Fitting a two-helix minibinder to a heavy metal RND transporter

A phenylalanine lies on one strand of this target, its ring available to a partner, with a valine and a lysine close by. The protein is a heavy metal RND transporter from Rhodospirillaceae, or possibly one domain of it.

Target sequence: MRYPFQRRFATLLAICTLTIMAAGSAHADPKDYRFEAVQAHVKAAGDTVVALRLIHIPDNKPVTDAVIFGSKMEMPMAGMAPMATKVAALKSTTPGEYRFQTDLSDGGSWTLTVSAKVQGETGTVSGSVPFIAMK

Starting binder sequence: DLERIIRILEKIQNILFLIEVFLDAIEFYRRQYEEYKRNNGDEDYAKPYKDKYDYYQSKLQEGQELLRDAIDDLIDAIDELLA

Modelled complex:
Amino acid sequence: MRYPFQRRFATLLAICTLTIMAAGSAHADPKDYRFEAVQAHVKAAGDTVVALRLIHIPDNKPVTDAVIFGSKMEMPMAGMAPMATKVAALKSTTPGEYRFQTDLSDGGSWTLTVSAKVQGETGTVSGSVPFIAMK
Amino acid sequence: DLERIIRILEKIQNILFLIEVFLDAIEFYRRQYEEYKRNNGDEDYAKPYKDKYDYYQSKLQEGQELLRDAIDDLIDAIDELLA
Repeated sequence: MRYPFQRRFATLLAICTLTIMAAGSAHADPKDYRFEAVQAHVKAAGDTVVALRLIHIPDNKPVTDAVIFGSKMEMPMAGMAPMATKVAALKSTTPGEYRFQTDLSDGGSWTLTVSAKVQGETGTVSGSVPFIAMK
Repeated sequence: DLERIIRILEKIQNILFLIEVFLDAIEFYRRQYEEYKRNNGDEDYAKPYKDKYDYYQSKLQEGQELLRDAIDDLIDAIDELLA
């Protein structure tokens, strides 16, 4: 029973199924989410670990299934563009915490900017979180 | 049978989510690279953003191949169910 019209019917059913699946997707509202520092005061070191929580504001619960796809760590500079330092996402070891390794050896005030996708959502969630690196 | 179709649909949902992540990451690091070059002009500091951009371009290509394969599997599973 493998005639060409049966294959077209199976293909049509696959397309219909995928369309129905896409129609059920939720859309993220960025205003429903915020990033916050786990600890805003951190050590000034070349291998400092900083951590964020992502909070779903309406229920005040941590989001454990977000994917951080973009990050940057910058120090504001008077009269110049902000100075970037390296930052890399670390594998999660605590649900709801998103950890990063970064070089804050200069100390002072730094801003971590992140962008994430939340599973089941179609929008991007972003935030900028200040840290104070203390010697 | 029906269980196989359900598993393939879940796989497709996961692949589509990752493809969207990769597309957004590509745009994020493209913007950072261009902005940093414009403001500072230092290619050495811009290189990590370019490397991330290239990485996610490669991941996108992988995701597209996985998606094509998963759709073919879905069509085969539906064809088998209808047989």

That phenylalanine is the target's Phe69, and its neighbours are Val67 and Lys117. The binder's first helix lay across these strand residues, while parts of both binder helices met a helix near the target's N-terminus. Every structure and outcome here was computed, and nothing was measured. Each candidate carried substitutions in the binder and was compared with the baseline, the best design up to that point.

With Tyr29Glu and Tyr45Met, predicted binding improved. On the first helix, Tyr29 had rested on the target's Gly70 and hydrogen-bonded to the Ser71 backbone, whereas glutamate only grazed Phe69. On the second, Tyr45 had made no steady contact, but flexible, nonpolar methionine settled against the target's Ala84 and Thr85. The binder's Tyr36 also reached Ala84, although its Glu20 lost a salt bridge to Lys117. The new loop contacts may explain the gain, but neither substitution was tested alone. Both entered the baseline.

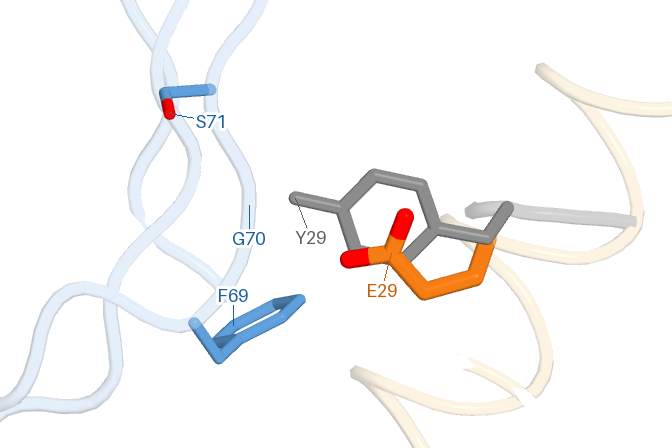
Tyr29Glu beside the target's Phe69, Gly70 and Ser71, with the old side chain gray, the new one orange and target residues blue. In every panel, a dashed line is a polar contact in that particular model; only those that persist from model to model count as bonds in the text.

Adding Val21Ser was expected to make binding much weaker. Valine, on the first helix, had nestled against the target's Val67 and Lys117, and with serine no reliable bound arrangement emerged. A small polar side chain is probably a poor cover for a valine and the hydrocarbon stem of a lysine.

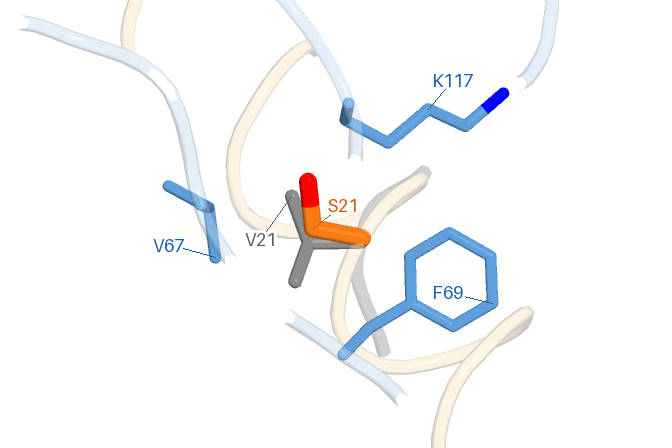
Val21Ser near the target's Val67, Phe69 and Lys117.

Phe17Leu with Ile71Tyr placed the next candidate far below the baseline in the predictions. The binder's Phe17 had spanned the target's Val67, Lys117, Val118 and Gln119, while its Ile71 only brushed the target's Leu18. The complex could no longer be modelled with confidence. Losing the broad ring seems the likelier cause, though the bulky tyrosine may have contributed.

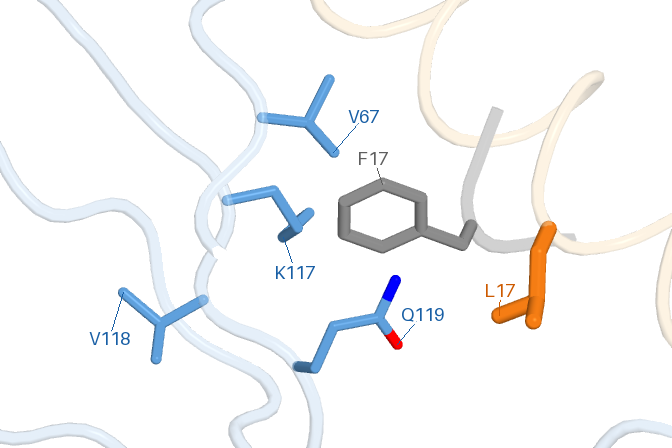
Phe17Leu among the target's Val67, Lys117, Val118 and Gln119.

For the Pro48Phe variant, predicted affinity rose sharply. Proline had offered no lasting contact from the second helix, while phenylalanine lay against the target's Lys86. The binder's Asp44 gained a salt bridge to that lysine and its Tyr49 a hydrogen bond to the Ser71 backbone, though its Asp24 lost one to Thr124. The ring plausibly covered the lysine's stem, and removing proline may also have steadied the helix. Phe48 was carried forward.

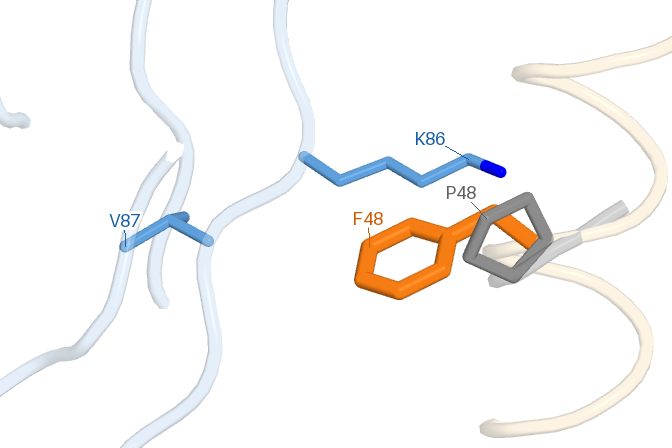
Pro48Phe beside the target's Lys86 and Val87.

Under Asp44Asn, modelled binding was preserved. The salt bridge to the target's Lys86 became a hydrogen bond, suggesting that a neutral polar partner served about as well as a charged one. The baseline kept aspartate.

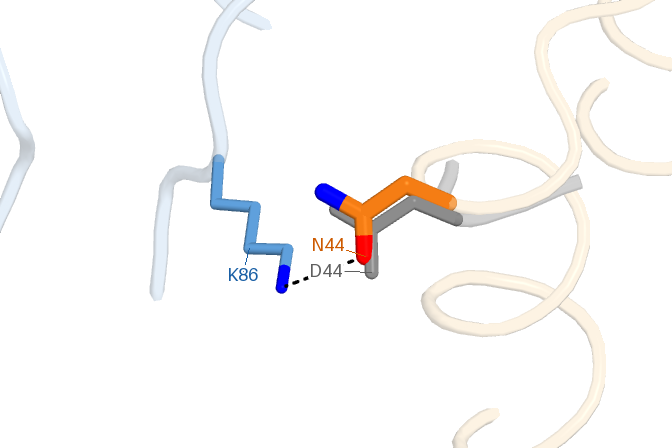
Asp44Asn facing the target's Lys86.

Introducing Leu9Gln was predicted to make little difference. Leucine, early in the first helix, had touched Thr17 and Met21 on the target's helix. Glutamine kept the Met21 contact and hydrogen-bonded to Thr17, while the binder's Asn14 gained a hydrogen bond to Gln119 and its Glu20 leaned on Lys117. Polar contacts apparently made up for nonpolar ones, and the baseline stood.

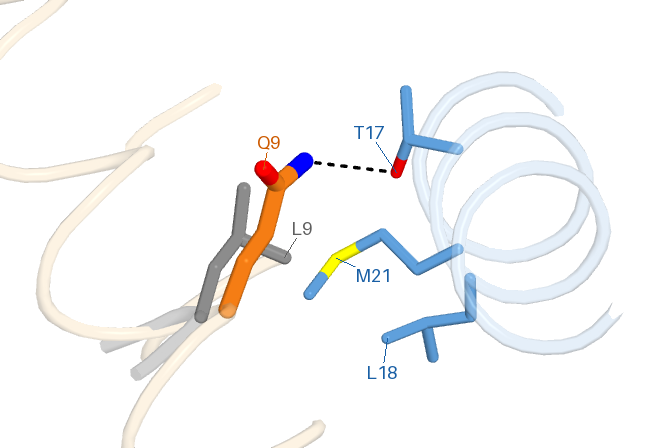
Leu9Gln beside the target's Thr17, Leu18 and Met21.

Val21Pro and Ala83Leu together ranked far below the baseline in computed binding. Proline still met the target's Val67 but lost Lys117, and the terminal leucine gave up alanine's faint touch on the target's Gln6. The binder shifted, gaining contacts with the target's Leu18 and Arg7 while losing others with Thr17 and Met21. Proline lacks the backbone hydrogen a helix needs, making it the main suspect. Together with the serine result, this suggested that position 21 needs a nonpolar residue that a helix can accommodate.

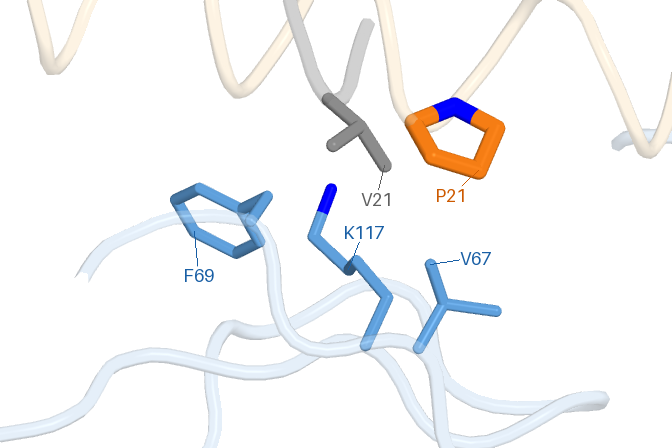
Val21Pro near the target's Val67, Phe69 and Lys117.

For the Met45Trp and Leu82His pair, expected affinity fell. Tryptophan touched the same target residues as methionine, Ala84, Thr85 and Lys86, while histidine lost leucine's contact with the target's Phe9. The binder moved, restoring its Glu20 salt bridge to Lys117 but letting go of Thr17 and Met21. Either the larger ring or the loss of a nonpolar contact at the helix end could have been responsible.

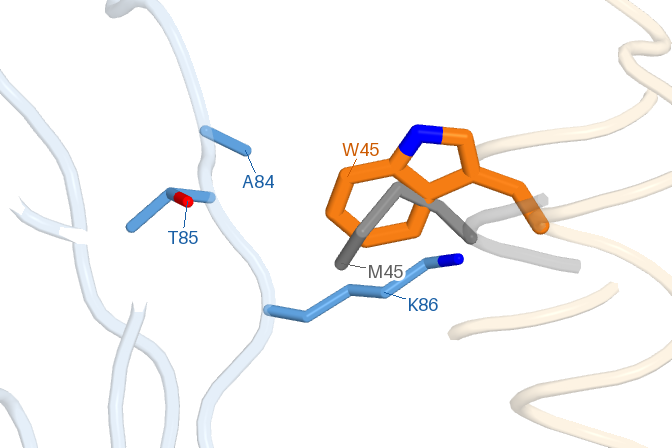
Met45Trp against the target's Ala84, Thr85 and Lys86, with the old binder laid onto the new pose.

With Leu18Tyr and Glu29Asn, binding was predicted to improve. The binder's Leu18 had made no consistent contact, but the longer tyrosine reached the target's Val67, already covered by the binder's Phe17 and Val21. Asparagine skimmed Phe69 just as glutamate had. Extra nonpolar burial is the more visible explanation, although removing a charge could also have helped. Both substitutions joined the baseline.

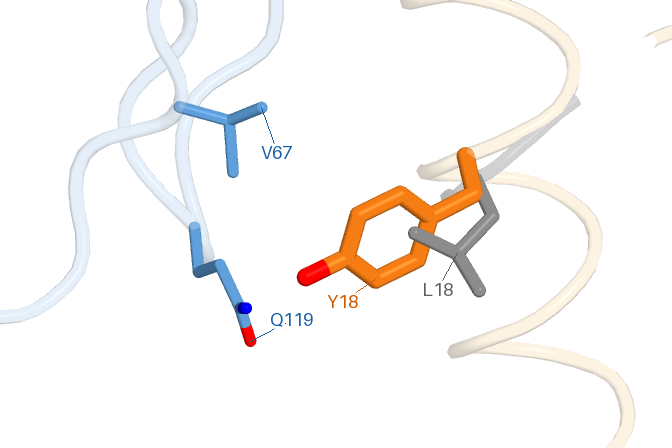
Leu18Tyr beside the target's Val67 and Gln119.

Adding Gln13Leu and Phe17Arg was expected to weaken binding greatly. Leucine lost glutamine's light contact with the target's Met21, and arginine retained only Gln119 from the patch phenylalanine had covered. The binder's Tyr18 also came off Val67, and its Leu74 off the target's Leu18. A positive charge probably suits this partly nonpolar surface beside Lys117 poorly, though the pairing leaves the cause uncertain.

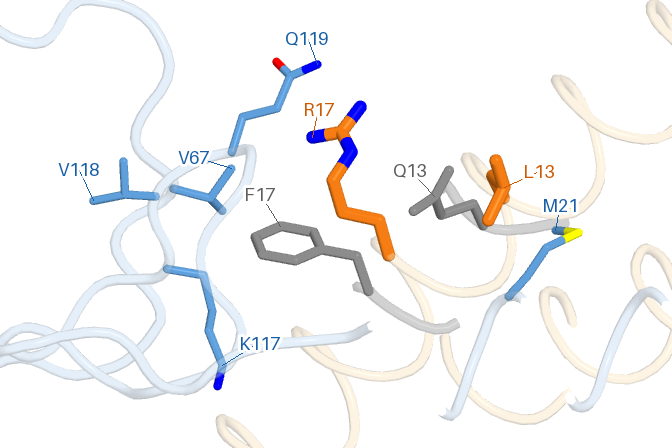
Phe17Arg and Gln13Leu with the target's Met21, Val67, Lys117, Val118 and Gln119.

The calculations put Leu9Phe with Ile78His about level with the baseline. The new phenylalanine traded the target's Thr17 and Met21 for its Leu18. Histidine, on the second helix, held the target's Ala10 but not Leu13 or Ala14, and the binder's Leu74 and Leu82 lost contacts too. The contacts do not explain why this cost so little. Neither substitution was kept.

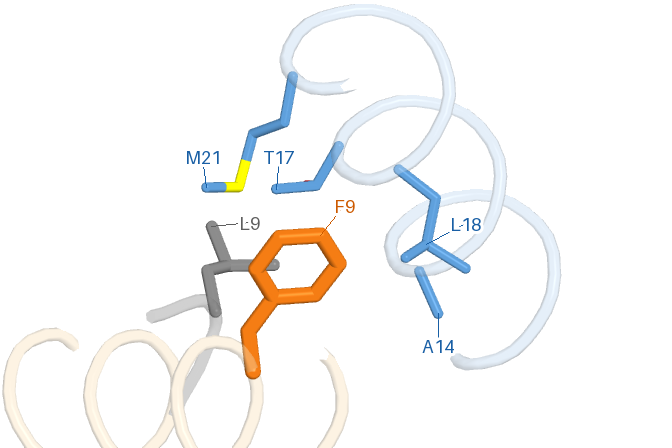
Leu9Phe near the target's Ala14, Thr17, Leu18 and Met21.

For the Asp24Ser and Gln32Leu variant, predicted affinity rose. Serine stayed against the target's Phe69 but gave up aspartate's salt bridge to Lys117. Farther along the first helix, leucine lay against the target's Lys72, which glutamine had scarcely reached. Covering that lysine's stem may have helped, as may removing a charge beside an aromatic ring. The pair was carried forward.

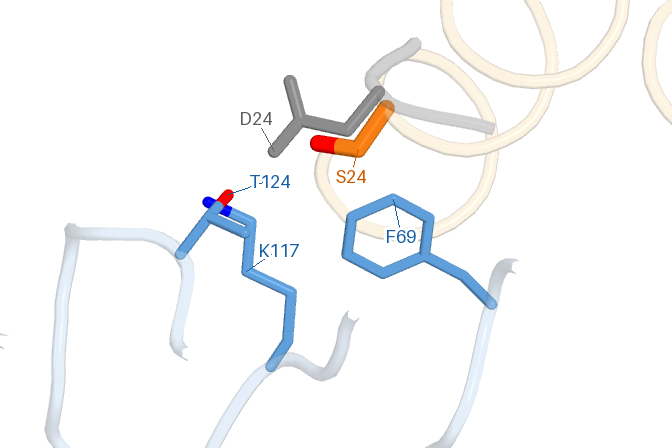
Asp24Ser beside the target's Phe69, Lys117 and Thr124.

Under Phe17Leu and Leu32Tyr, modelled binding was severely impaired. Tyrosine kept the contact with the target's Lys72 and added a hydrogen bond. Leucine at 17, however, reached only Gln119, and the binder's Tyr18 again left Val67. Each candidate lacking Phe17 had now fared very badly with a different accompanying substitution, which points to the ring, although it was never replaced alone.

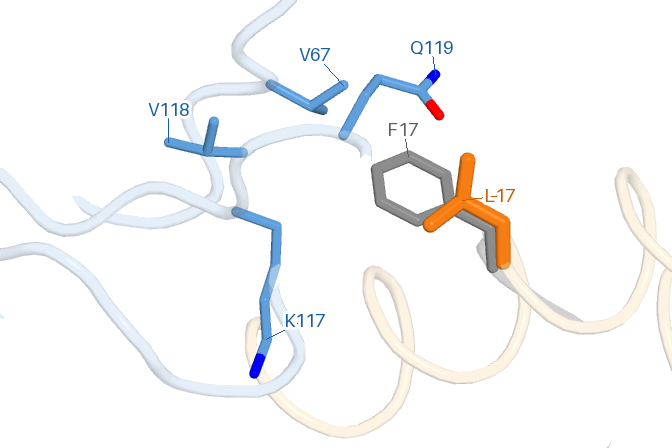
Phe17Leu beside the target's Val67, Lys117, Val118 and Gln119.

Combining Glu20Phe with Phe28Met was predicted to make binding weaker. In this baseline, glutamate formed a salt bridge with the target's Lys117, which the new phenylalanine hardly touched. Methionine kept the old ring's contacts with the target's Phe69, Gly70 and Ser115 but missed Ser71. A flat ring may cover this glycine-containing strand better, but the lost charge pair could equally explain the decline.

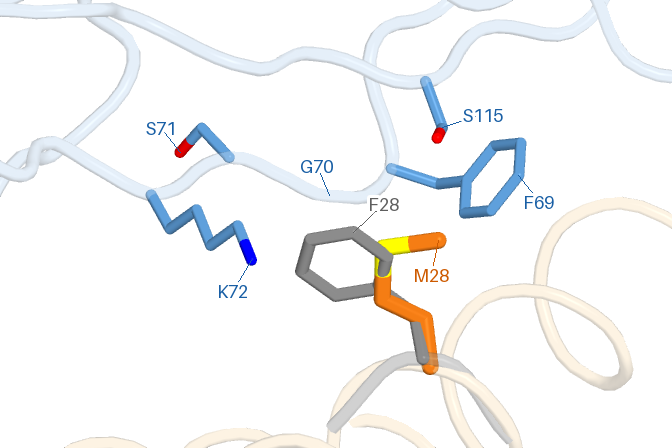
Phe28Met over the target's Phe69, Gly70, Ser71, Lys72 and Ser115.

Leu9Glu with Asp79Glu came out level with the baseline in the predictions. Glutamate at 9 hydrogen-bonded to the target's Thr17 and kept Met21, as glutamine had. At 79, aspartate had bonded to the target's Gln6, while the longer glutamate formed salt bridges with Arg2 and Arg7. The binder's Leu82 gained the target's Leu13, and its Ile71 lost the target's Leu18. Exposed salt bridges compete with water, perhaps explaining the lack of gain. The baseline was unchanged.

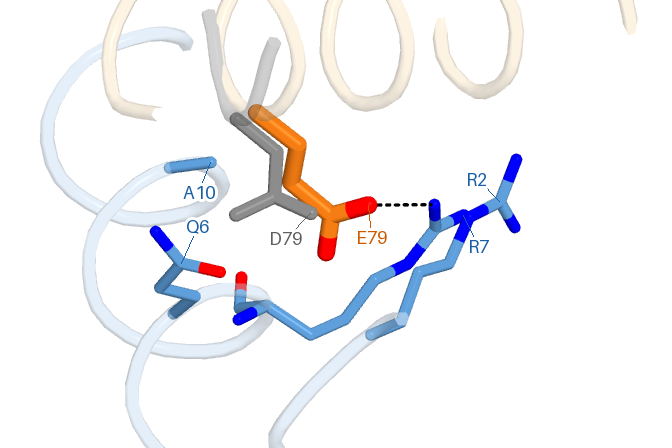
Asp79Glu among the target's Arg2, Gln6, Arg7 and Ala10.

For the Ile75Val variant, computed affinity stayed about level. Valine retained isoleucine's contacts with the target's Arg7 and Thr11 and added Ala10. Either branched side chain seemed adequate on this part of the second helix, and isoleucine stayed.

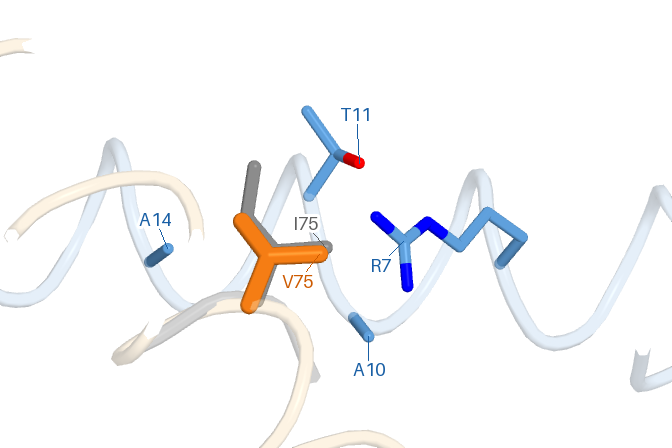
Ile75Val beside the target's Arg7, Ala10, Thr11 and Ala14.

With Ile12Phe and Phe48Trp, predicted binding was preserved. Phenylalanine at 12 met the target's Leu18 as isoleucine had, although the binder's Ile71 lost its contact there. Tryptophan stayed on the target's Lys86 and extended to Ala88. The added bulk brought no apparent benefit, and neither substitution was adopted.

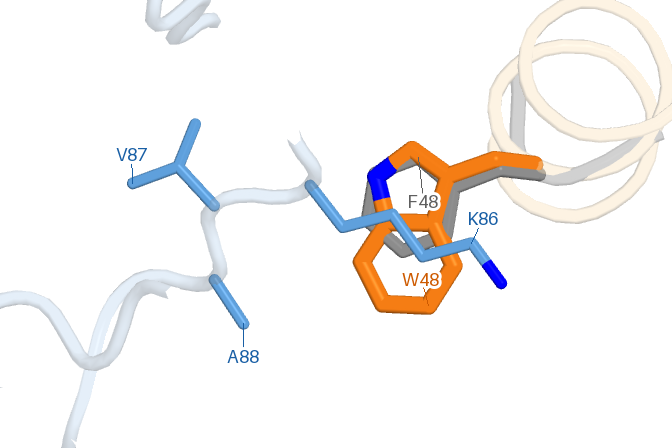
Phe48Trp beside the target's Lys86, Val87 and Ala88.

The best design overall was therefore the baseline reached with Asp24Ser and Gln32Leu, which also carried Leu18Tyr, Tyr29Asn, Tyr45Met and Pro48Phe. Its interface was modelled with confidence, and it was predicted to bind far better than the starting design.

Final binder sequence: DLERIIRILEKIQNILFYIEVFLSAIEFNRRLYEEYKRNNGDEDMAKFYKDKYDYYQSKLQEGQELLRDAIDDLIDAIDELLA

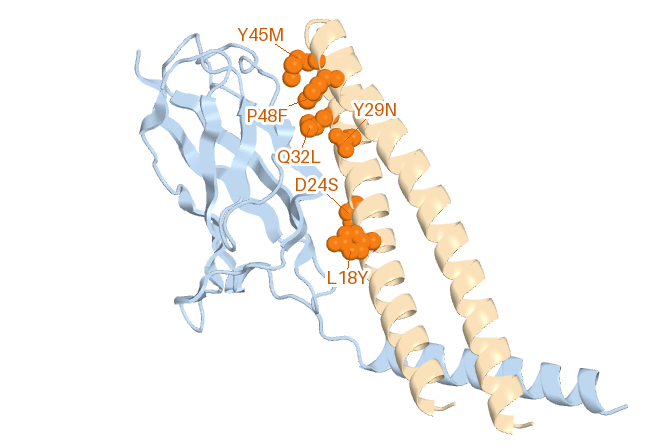
The whole final complex, with the target pale blue, the binder pale orange and side chains that differ from the start as orange spheres.

For this target, the predictions favor nonpolar cover over Val67 and Lys117, supplied by the binder's Phe17 and Val21 and probably aided by Tyr18. They also favor an aromatic residue at binder position 48 against the target's Lys86, the largest gain traced to a single substitution, with a polar partner at 44. Methionine at 45, serine at 24 and leucine at 32 belonged to improved pairs, so their separate value is uncertain. Keeping the binder's Phe28 beside the target's Phe69, and its Glu20 beside Lys117, looks prudent.

Contacts with the target's N-terminal helix were more forgiving, with binder position 9 accepting polar, charged and aromatic side chains and position 75 a smaller one. The predictions argue against serine or proline at 21 and against leucine or arginine at 17, and extra bulk or extra salt bridges did not reliably help.